Target, a short-chain dehydrogenase: MHIVITGANRGIGLALTQYYLAQGHKVTAVCRQNSSALEATQAHIISNIDMSNEATLTDLTHQLQDQSIDILINNAGILHSETLHEFNSNTIEQQFQVNALAPINVTRMLLPQLHSGSKVAVITSRMGSIADNGSGGYYGYRMSKAALNAGAKSLAIDLAPQGISVAILHPGFVQTDMVGHAGDISAETAAQRLAARIENLKPENTGTFWHSNGEVLPW

Starting design, a 66-residue minibinder: GKTYTFENVDALMAFVRANRDKFTDEEVRDIARQFLRRHPSENLYSVVGLFLLDHLYGDENGTVYL

Computed backbone of the complex, before any changes:
């Protein structure tokens, strides 16, 4: 298969890249900046792609125009924090552009490379669940991931007639050098779980908001 | 290592923000691990995870590329 992954140079994106390469698949790793860890893989690397800059997305589509895509994984994202006291509308807008809008733009612009049976995944967050929000804060991030959830749900509905299914995935609490074993999982385990959700994605469950562990999350 | 106890995630975050210069990255991770062991919750894992990313990995503009 040919898998295209955004935000592939670090974290969960890199772990997914390594996972699919280890399964014998072709991976196109898309990133803003290359990394030595990504260079060490056998992935085809497309760098200098900025999710907030549509001209670079046009360049991405040109580089992929002659290729078929079996799985598109929208993983690229950014984080800022805002409080009511130290509020910043610009960072909220930037998170919307990268976290919510760009996955829709990347998918629509690469749609000619998708076919019946292709799968699209968006890497969202439990933080975007309105029902699960118990701690407040993180205005831009929460808003952007809730918006991504809404946009990806529409995408699932709109692409279903073409035989393209969409998974909306929270990776879990991933141990990307930050937190120990208290309910956490390694990036490798997160990649395995996300890949399992994508493998089980089919027309009957398109547009579902999943935890990587297989549980359905509340919106 | 030292033991740290916080009533809630807001207390944890305030303590780390006020004392960031006194801790290495690994010490900050350990403080967060101690809190999550006492407060196991998927919601709190997500919040503390983002807090650690924000404090350990931001660029010159405060942006964390995930």

The binder's third helix lies across target Leu79, Met127, Tyr138, Phe173 and Met178, while its C-terminal tail pairs with the backbone of the target loop at Gly77 and Leu79. All structures and binding effects described here are computed, and none was measured. Each round is compared with the parent, the best design up to that point.

Round 1 introduces Asn43Glu in the third helix, and predicted binding is improved. Asn43 hydrogen-bonds only to target Asp132. The longer glutamate rests against that residue, hydrogen-bonds to target Gly134 and Ser135, and forms a salt bridge with target Arg142. This wider polar network probably accounts for the gain, and the variant becomes the parent.

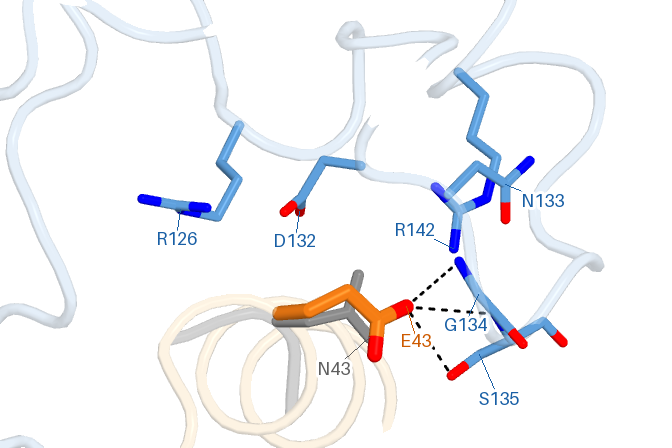
Asn43Glu near target Asp132, Ser135 and Arg142, with the old side chain gray, the new one orange and target residues blue. Only one of the repeated predictions is pictured each time, with dashes for its possible hydrogen bonds; a bond that most other predictions lack is treated as absent in the text.

In round 2, Tyr45Leu and Gly62Asn together weaken the modelled interaction. Leu45 meets target Phe173, Val174 and Gln175, whereas this parent's tyrosine has no stable partner. In the tail, however, position 62 loses its backbone hydrogen bond to target His80, and the binder shifts. The tail may need glycine's flexibility, though either replacement could be responsible. Both are dropped.

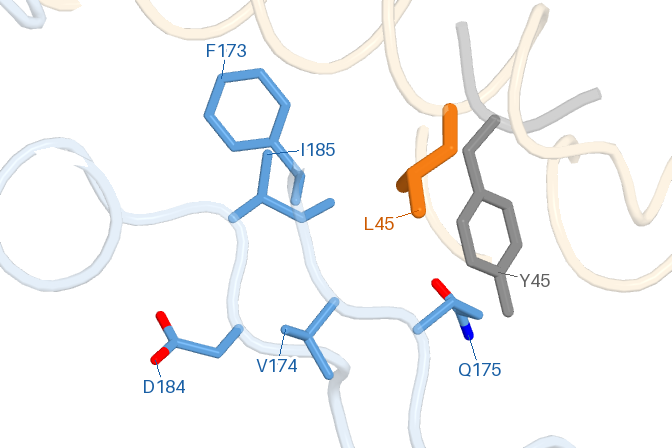
Tyr45Leu beside target Phe173, Val174 and Gln175.

Round 3 combines Arg29Val with Tyr45Lys and is predicted to be beneficial. In the second helix, Arg29 only grazes target Met178, while valine settles against target His181 and Ala182. Lys45 lies along target Phe173 and forms a salt bridge with Asp184, a pairing suited to its hydrocarbon stem and charged tip. Both replacements are carried forward, with their separate contributions unresolved.

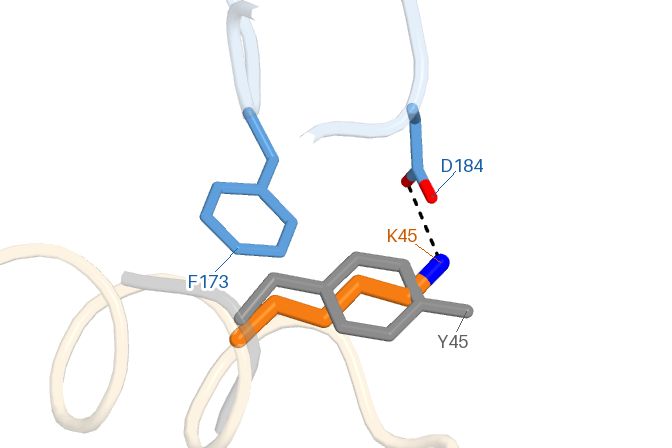
Tyr45Lys with target Phe173 and Asp184.

Round 4 alters the tail with Thr63Trp and Leu66Asp, and predicted binding is much weaker. Position 63 loses its hydrogen bond to target His80. Position 66 gives up its backbone bond to target Gly77 and its packing against Ile78, Leu79 and Tyr141. The binder moves, leaving both new residues with only marginal contact. Added bulk, charge in a nonpolar site, or both may be the cause, and the parent is retained.

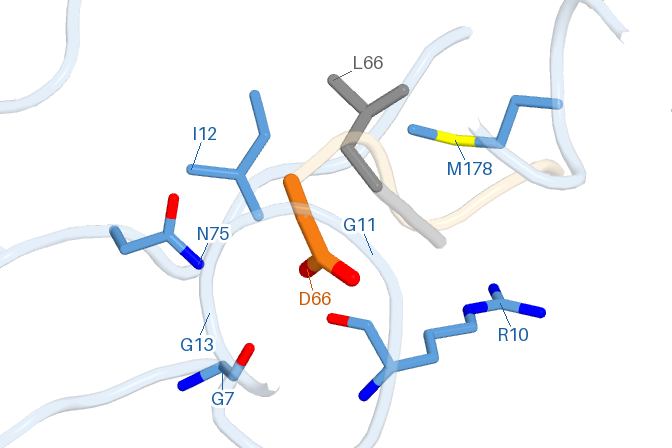
Leu66Asp with target Gly7, Arg10, Ile12 and Asn75.

Leu36Thr, in round 5, is predicted to be neutral. Leucine in the second helix leans on target Phe173, which the smaller threonine scarcely reaches. That contact appears to contribute little, and Leu36 stays.

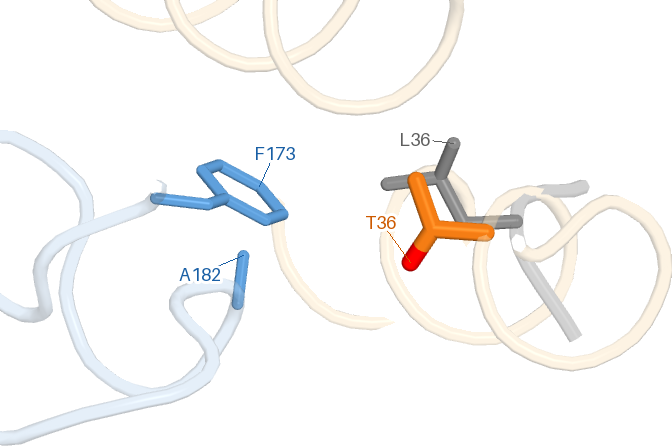
Leu36Thr near target Phe173 and Ala182.

Round 6 pairs Met13Glu with Tyr57Glu, leaving predicted binding essentially unchanged. In the first helix, Glu13 turns a glancing contact with target Tyr138 into a hydrogen bond. In the third, Glu57 trades tyrosine's bonds to the backbone of target Asp177 and Met178 for a salt bridge with target Arg10 and a hydrogen bond to Thr176. Gains and losses may cancel, and neither replacement is kept.

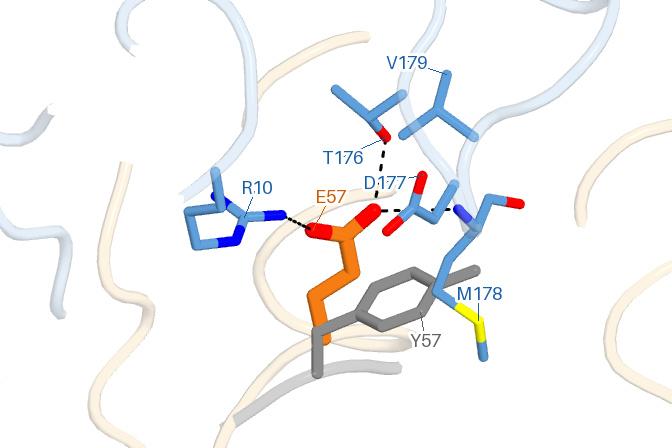
Tyr57Glu among target Arg10, Thr176, Asp177 and Met178.

With Tyr57Asp alone in round 7, the modelled interaction gets much weaker. Aspartate loses tyrosine's hold on target Asp177 and Met178 and finds no lasting substitute. The binder shifts, and its Leu53 and Leu66 come away from target Leu79. In this parent, the short side chain seems unable to secure the end of the helix, so Tyr57 remains.

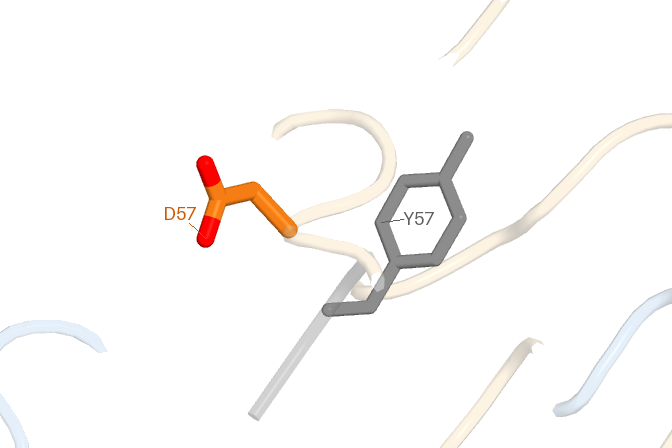
Tyr57Asp, with the old binder laid onto the new pose and no target residue close enough to draw.

Round 8 makes Leu50Ala and Asp54Glu in the third helix, and predicted binding is stronger. Alanine keeps leucine's contacts with target Leu79, Met127 and Tyr138 but not Tyr141. Glu54 preserves the hydrogen bond to target Ser81 and adds one to Tyr138. Nearby, binder Leu56 gains target Val179 and binder Tyr57 bonds to target Thr176, while binder Val47 and Leu53 lose some packing. Longer reach at 54 or reduced bulk at 50 could explain the improvement, and both enter the parent.

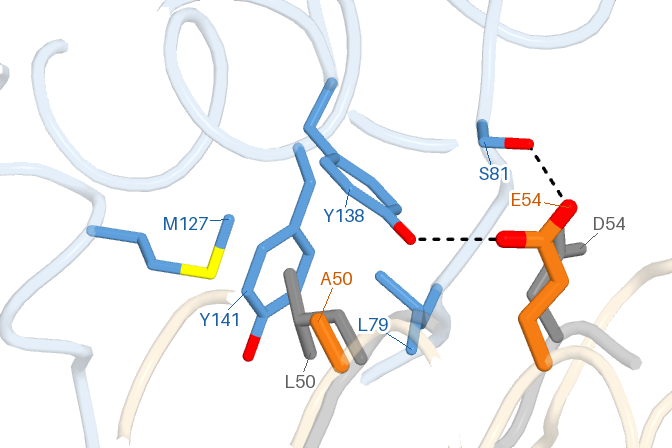
Leu50Ala and Asp54Glu with target Leu79, Ser81, Met127, Tyr138 and Tyr141.

Round 9 tests Arg33Leu in the second helix, with no appreciable change in predicted binding. Leucine still touches target Ala182 but cannot make arginine's hydrogen bond to the backbone of His181. That bond therefore looks dispensable, although the replacement is not adopted.

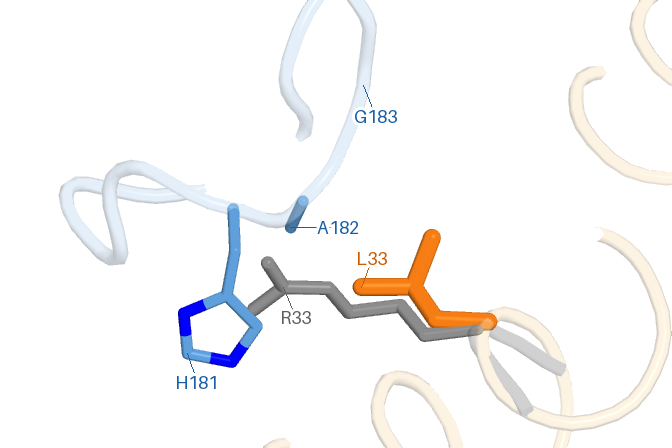
Arg33Leu beside target His181, Ala182 and Gly183.

In round 10, Glu43Asp is predicted to be strongly deleterious. The hydrogen bonds to target Gly134 and Ser135 survive, as does the salt bridge with Arg142, but the shorter side chain puts its negative charge close to target Asp132. Repulsion is a plausible cause, since neutral asparagine can hydrogen-bond to that residue and glutamate may carry its charge beyond it. Glu43 is retained.

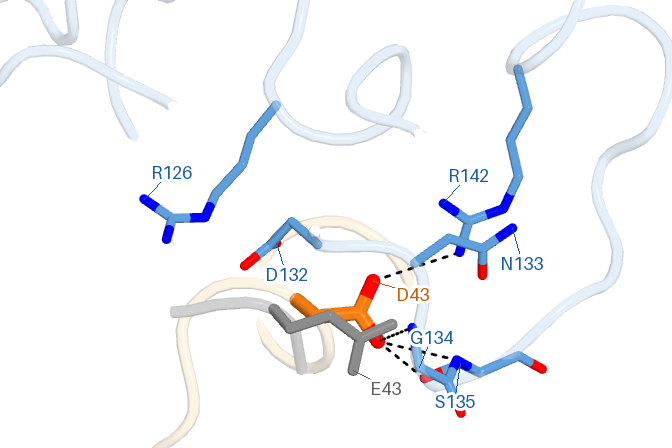
Glu43Asp near target Asp132, Gly134, Ser135 and Arg142.

Round 11 brings in Leu56Ile and Tyr65Trp, and the modelled interaction is about as strong as before. Position 56 exchanges target Val179 for Met178. In the tail, tryptophan covers target Arg32 and Ile78 as tyrosine does, though the backbone hydrogen bond to target Arg10 is lost. Similar side chains appear to do similar work here, and the parent stands.

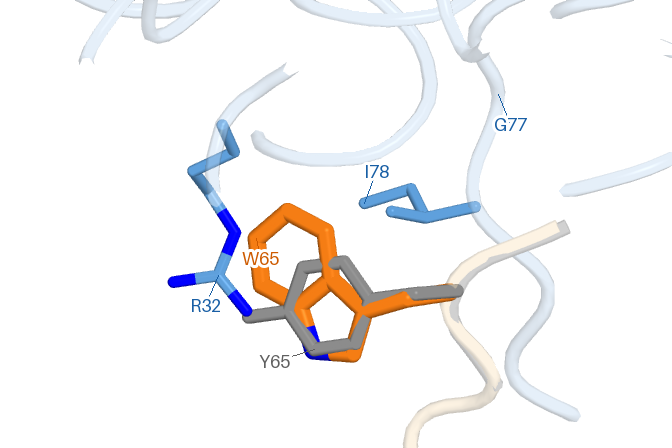
Tyr65Trp with target Arg32, Gly77 and Ile78.

Gly62Tyr and Tyr65Gln, in round 12, sharply reduce predicted binding. Tyr62 meets target Ile78, where glycine has little contact with the target. Gln65 leaves target Arg32 and Ile78 for hydrogen bonds to Asn75, Ala76 and Lys145, and binder Val64 loses its backbone pairing with target Leu79. The new contacts apparently cannot compensate for disturbing the tail, and both replacements are discarded.

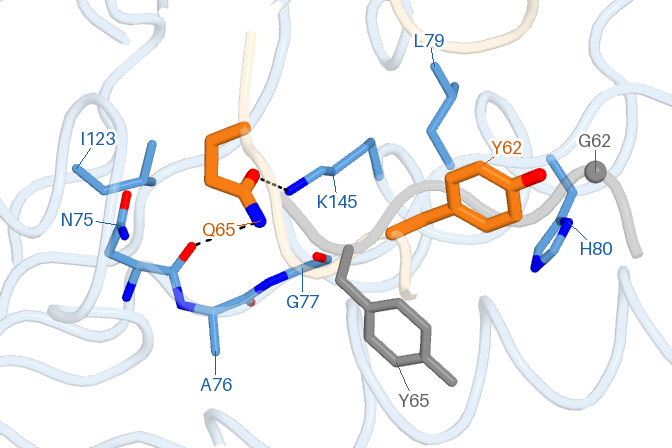
Tyr65Gln and Gly62Tyr near target Asn75, Ala76, His80 and Lys145, with the old binder laid onto the new pose.

Round 13 places Arg17Pro in the first helix and is predicted to be neutral. Arginine only brushes target Ser81, Thr83 and Tyr138, and proline makes no persistent contact. Proline often disrupts helices, but this peripheral position may matter little to the interface. Arg17 is kept.

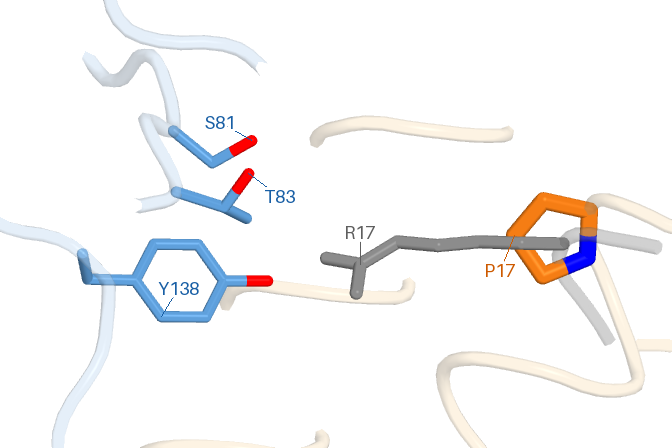
Arg17Pro with target Ser81, Thr83 and Tyr138.

In round 14, Leu52Phe with Tyr65Leu gives weaker predicted binding. In the third helix, Phe52 rests on target Ala182, which leucine hardly reaches. Leu65 keeps the backbone bond to target Arg10 but loses the ring's packing against target Arg32 and Ile78. That loss is the likelier cause, though it is not tested alone, and the pair is set aside.

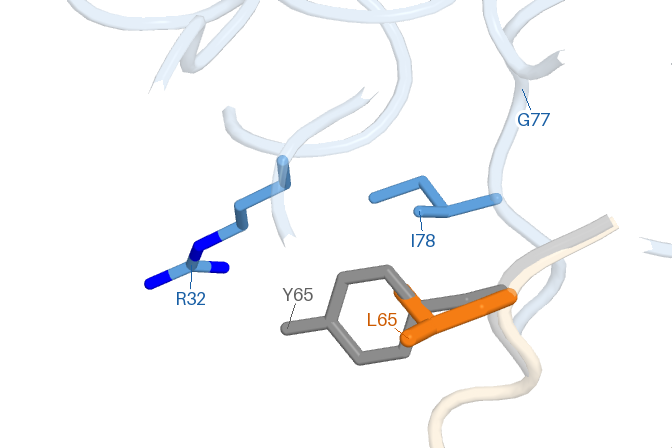
Tyr65Leu beside target Arg32, Gly77 and Ile78.

Round 15 combines Tyr57Asp with Thr63Ile, and predicted binding is about unchanged. Asp57 gives up tyrosine's contacts with target Thr176, Met178 and Val179 but forms a salt bridge with target Arg10. Ile63 keeps threonine's contact with target Ile78 and adds His80. The salt bridge, absent in round 7, may explain why aspartate is tolerated now, but the parent and the accompanying replacement also differ. Neither change is taken up.

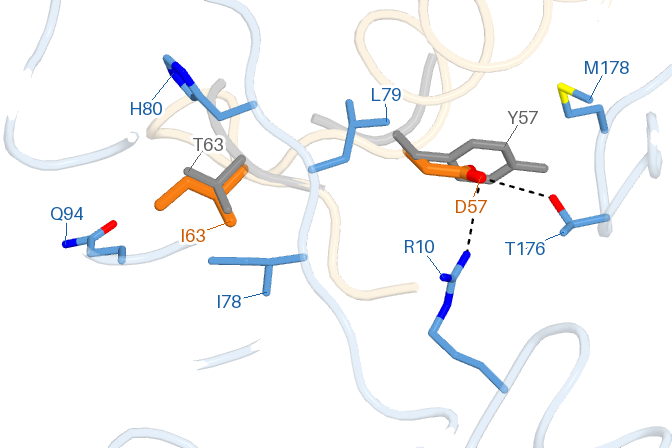
Tyr57Asp and Thr63Ile with target Arg10, Ile78, His80, Thr176 and Met178.

The best design overall is the round 8 variant, which carries Arg29Val, Asn43Glu, Tyr45Lys, Leu50Ala and Asp54Glu. Its interface is modelled with confidence, and its predicted binding is much stronger than that of the starting design.

Best design: GKTYTFENVDALMAFVRANRDKFTDEEVVDIARQFLRRHPSEELKSVVGAFLLEHLYGDENGTVYL

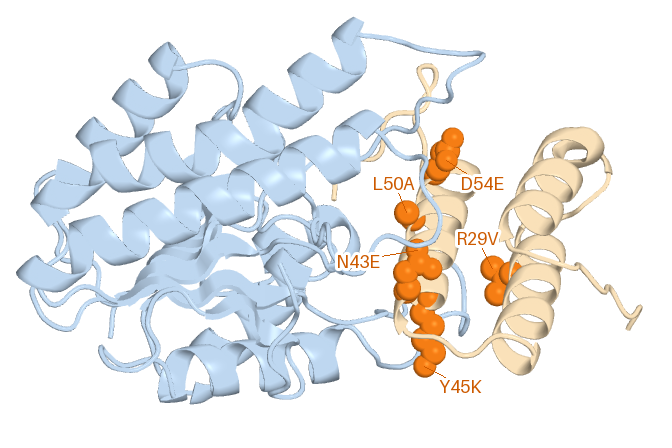
The whole final complex, with the target pale blue, the binder pale orange and side chains that differ from the start as orange spheres.

Against this target, the predictions favor a helix with a nonpolar center over target Leu79 and Met127, flanked by long polar side chains. The clearest preference is for glutamate at binder position 43, reaching target Ser135 and Arg142. Binder Lys45, opposite target Phe173 and Asp184, is favored jointly with a compact nonpolar residue at 29. So is a small residue at 50 jointly with Glu54, which links target Ser81 and Tyr138. Binder position 57 appears to need a partner, whether through tyrosine against target Met178 or an acid that reaches target Arg10.

In the tail, the predictions favor backbone pairing of binder Val64 and Leu66 with target Leu79 and Gly77, along with glycine at 62, an aromatic ring at 65 and a nonpolar side chain at 66. Binder positions 17, 33 and 36 tolerate the replacements tried. The modelled results argue against aspartate at 43, an unpartnered acid at 57, and combinations of tail replacements that loosen its hold on the target loop from Gly77 to His80.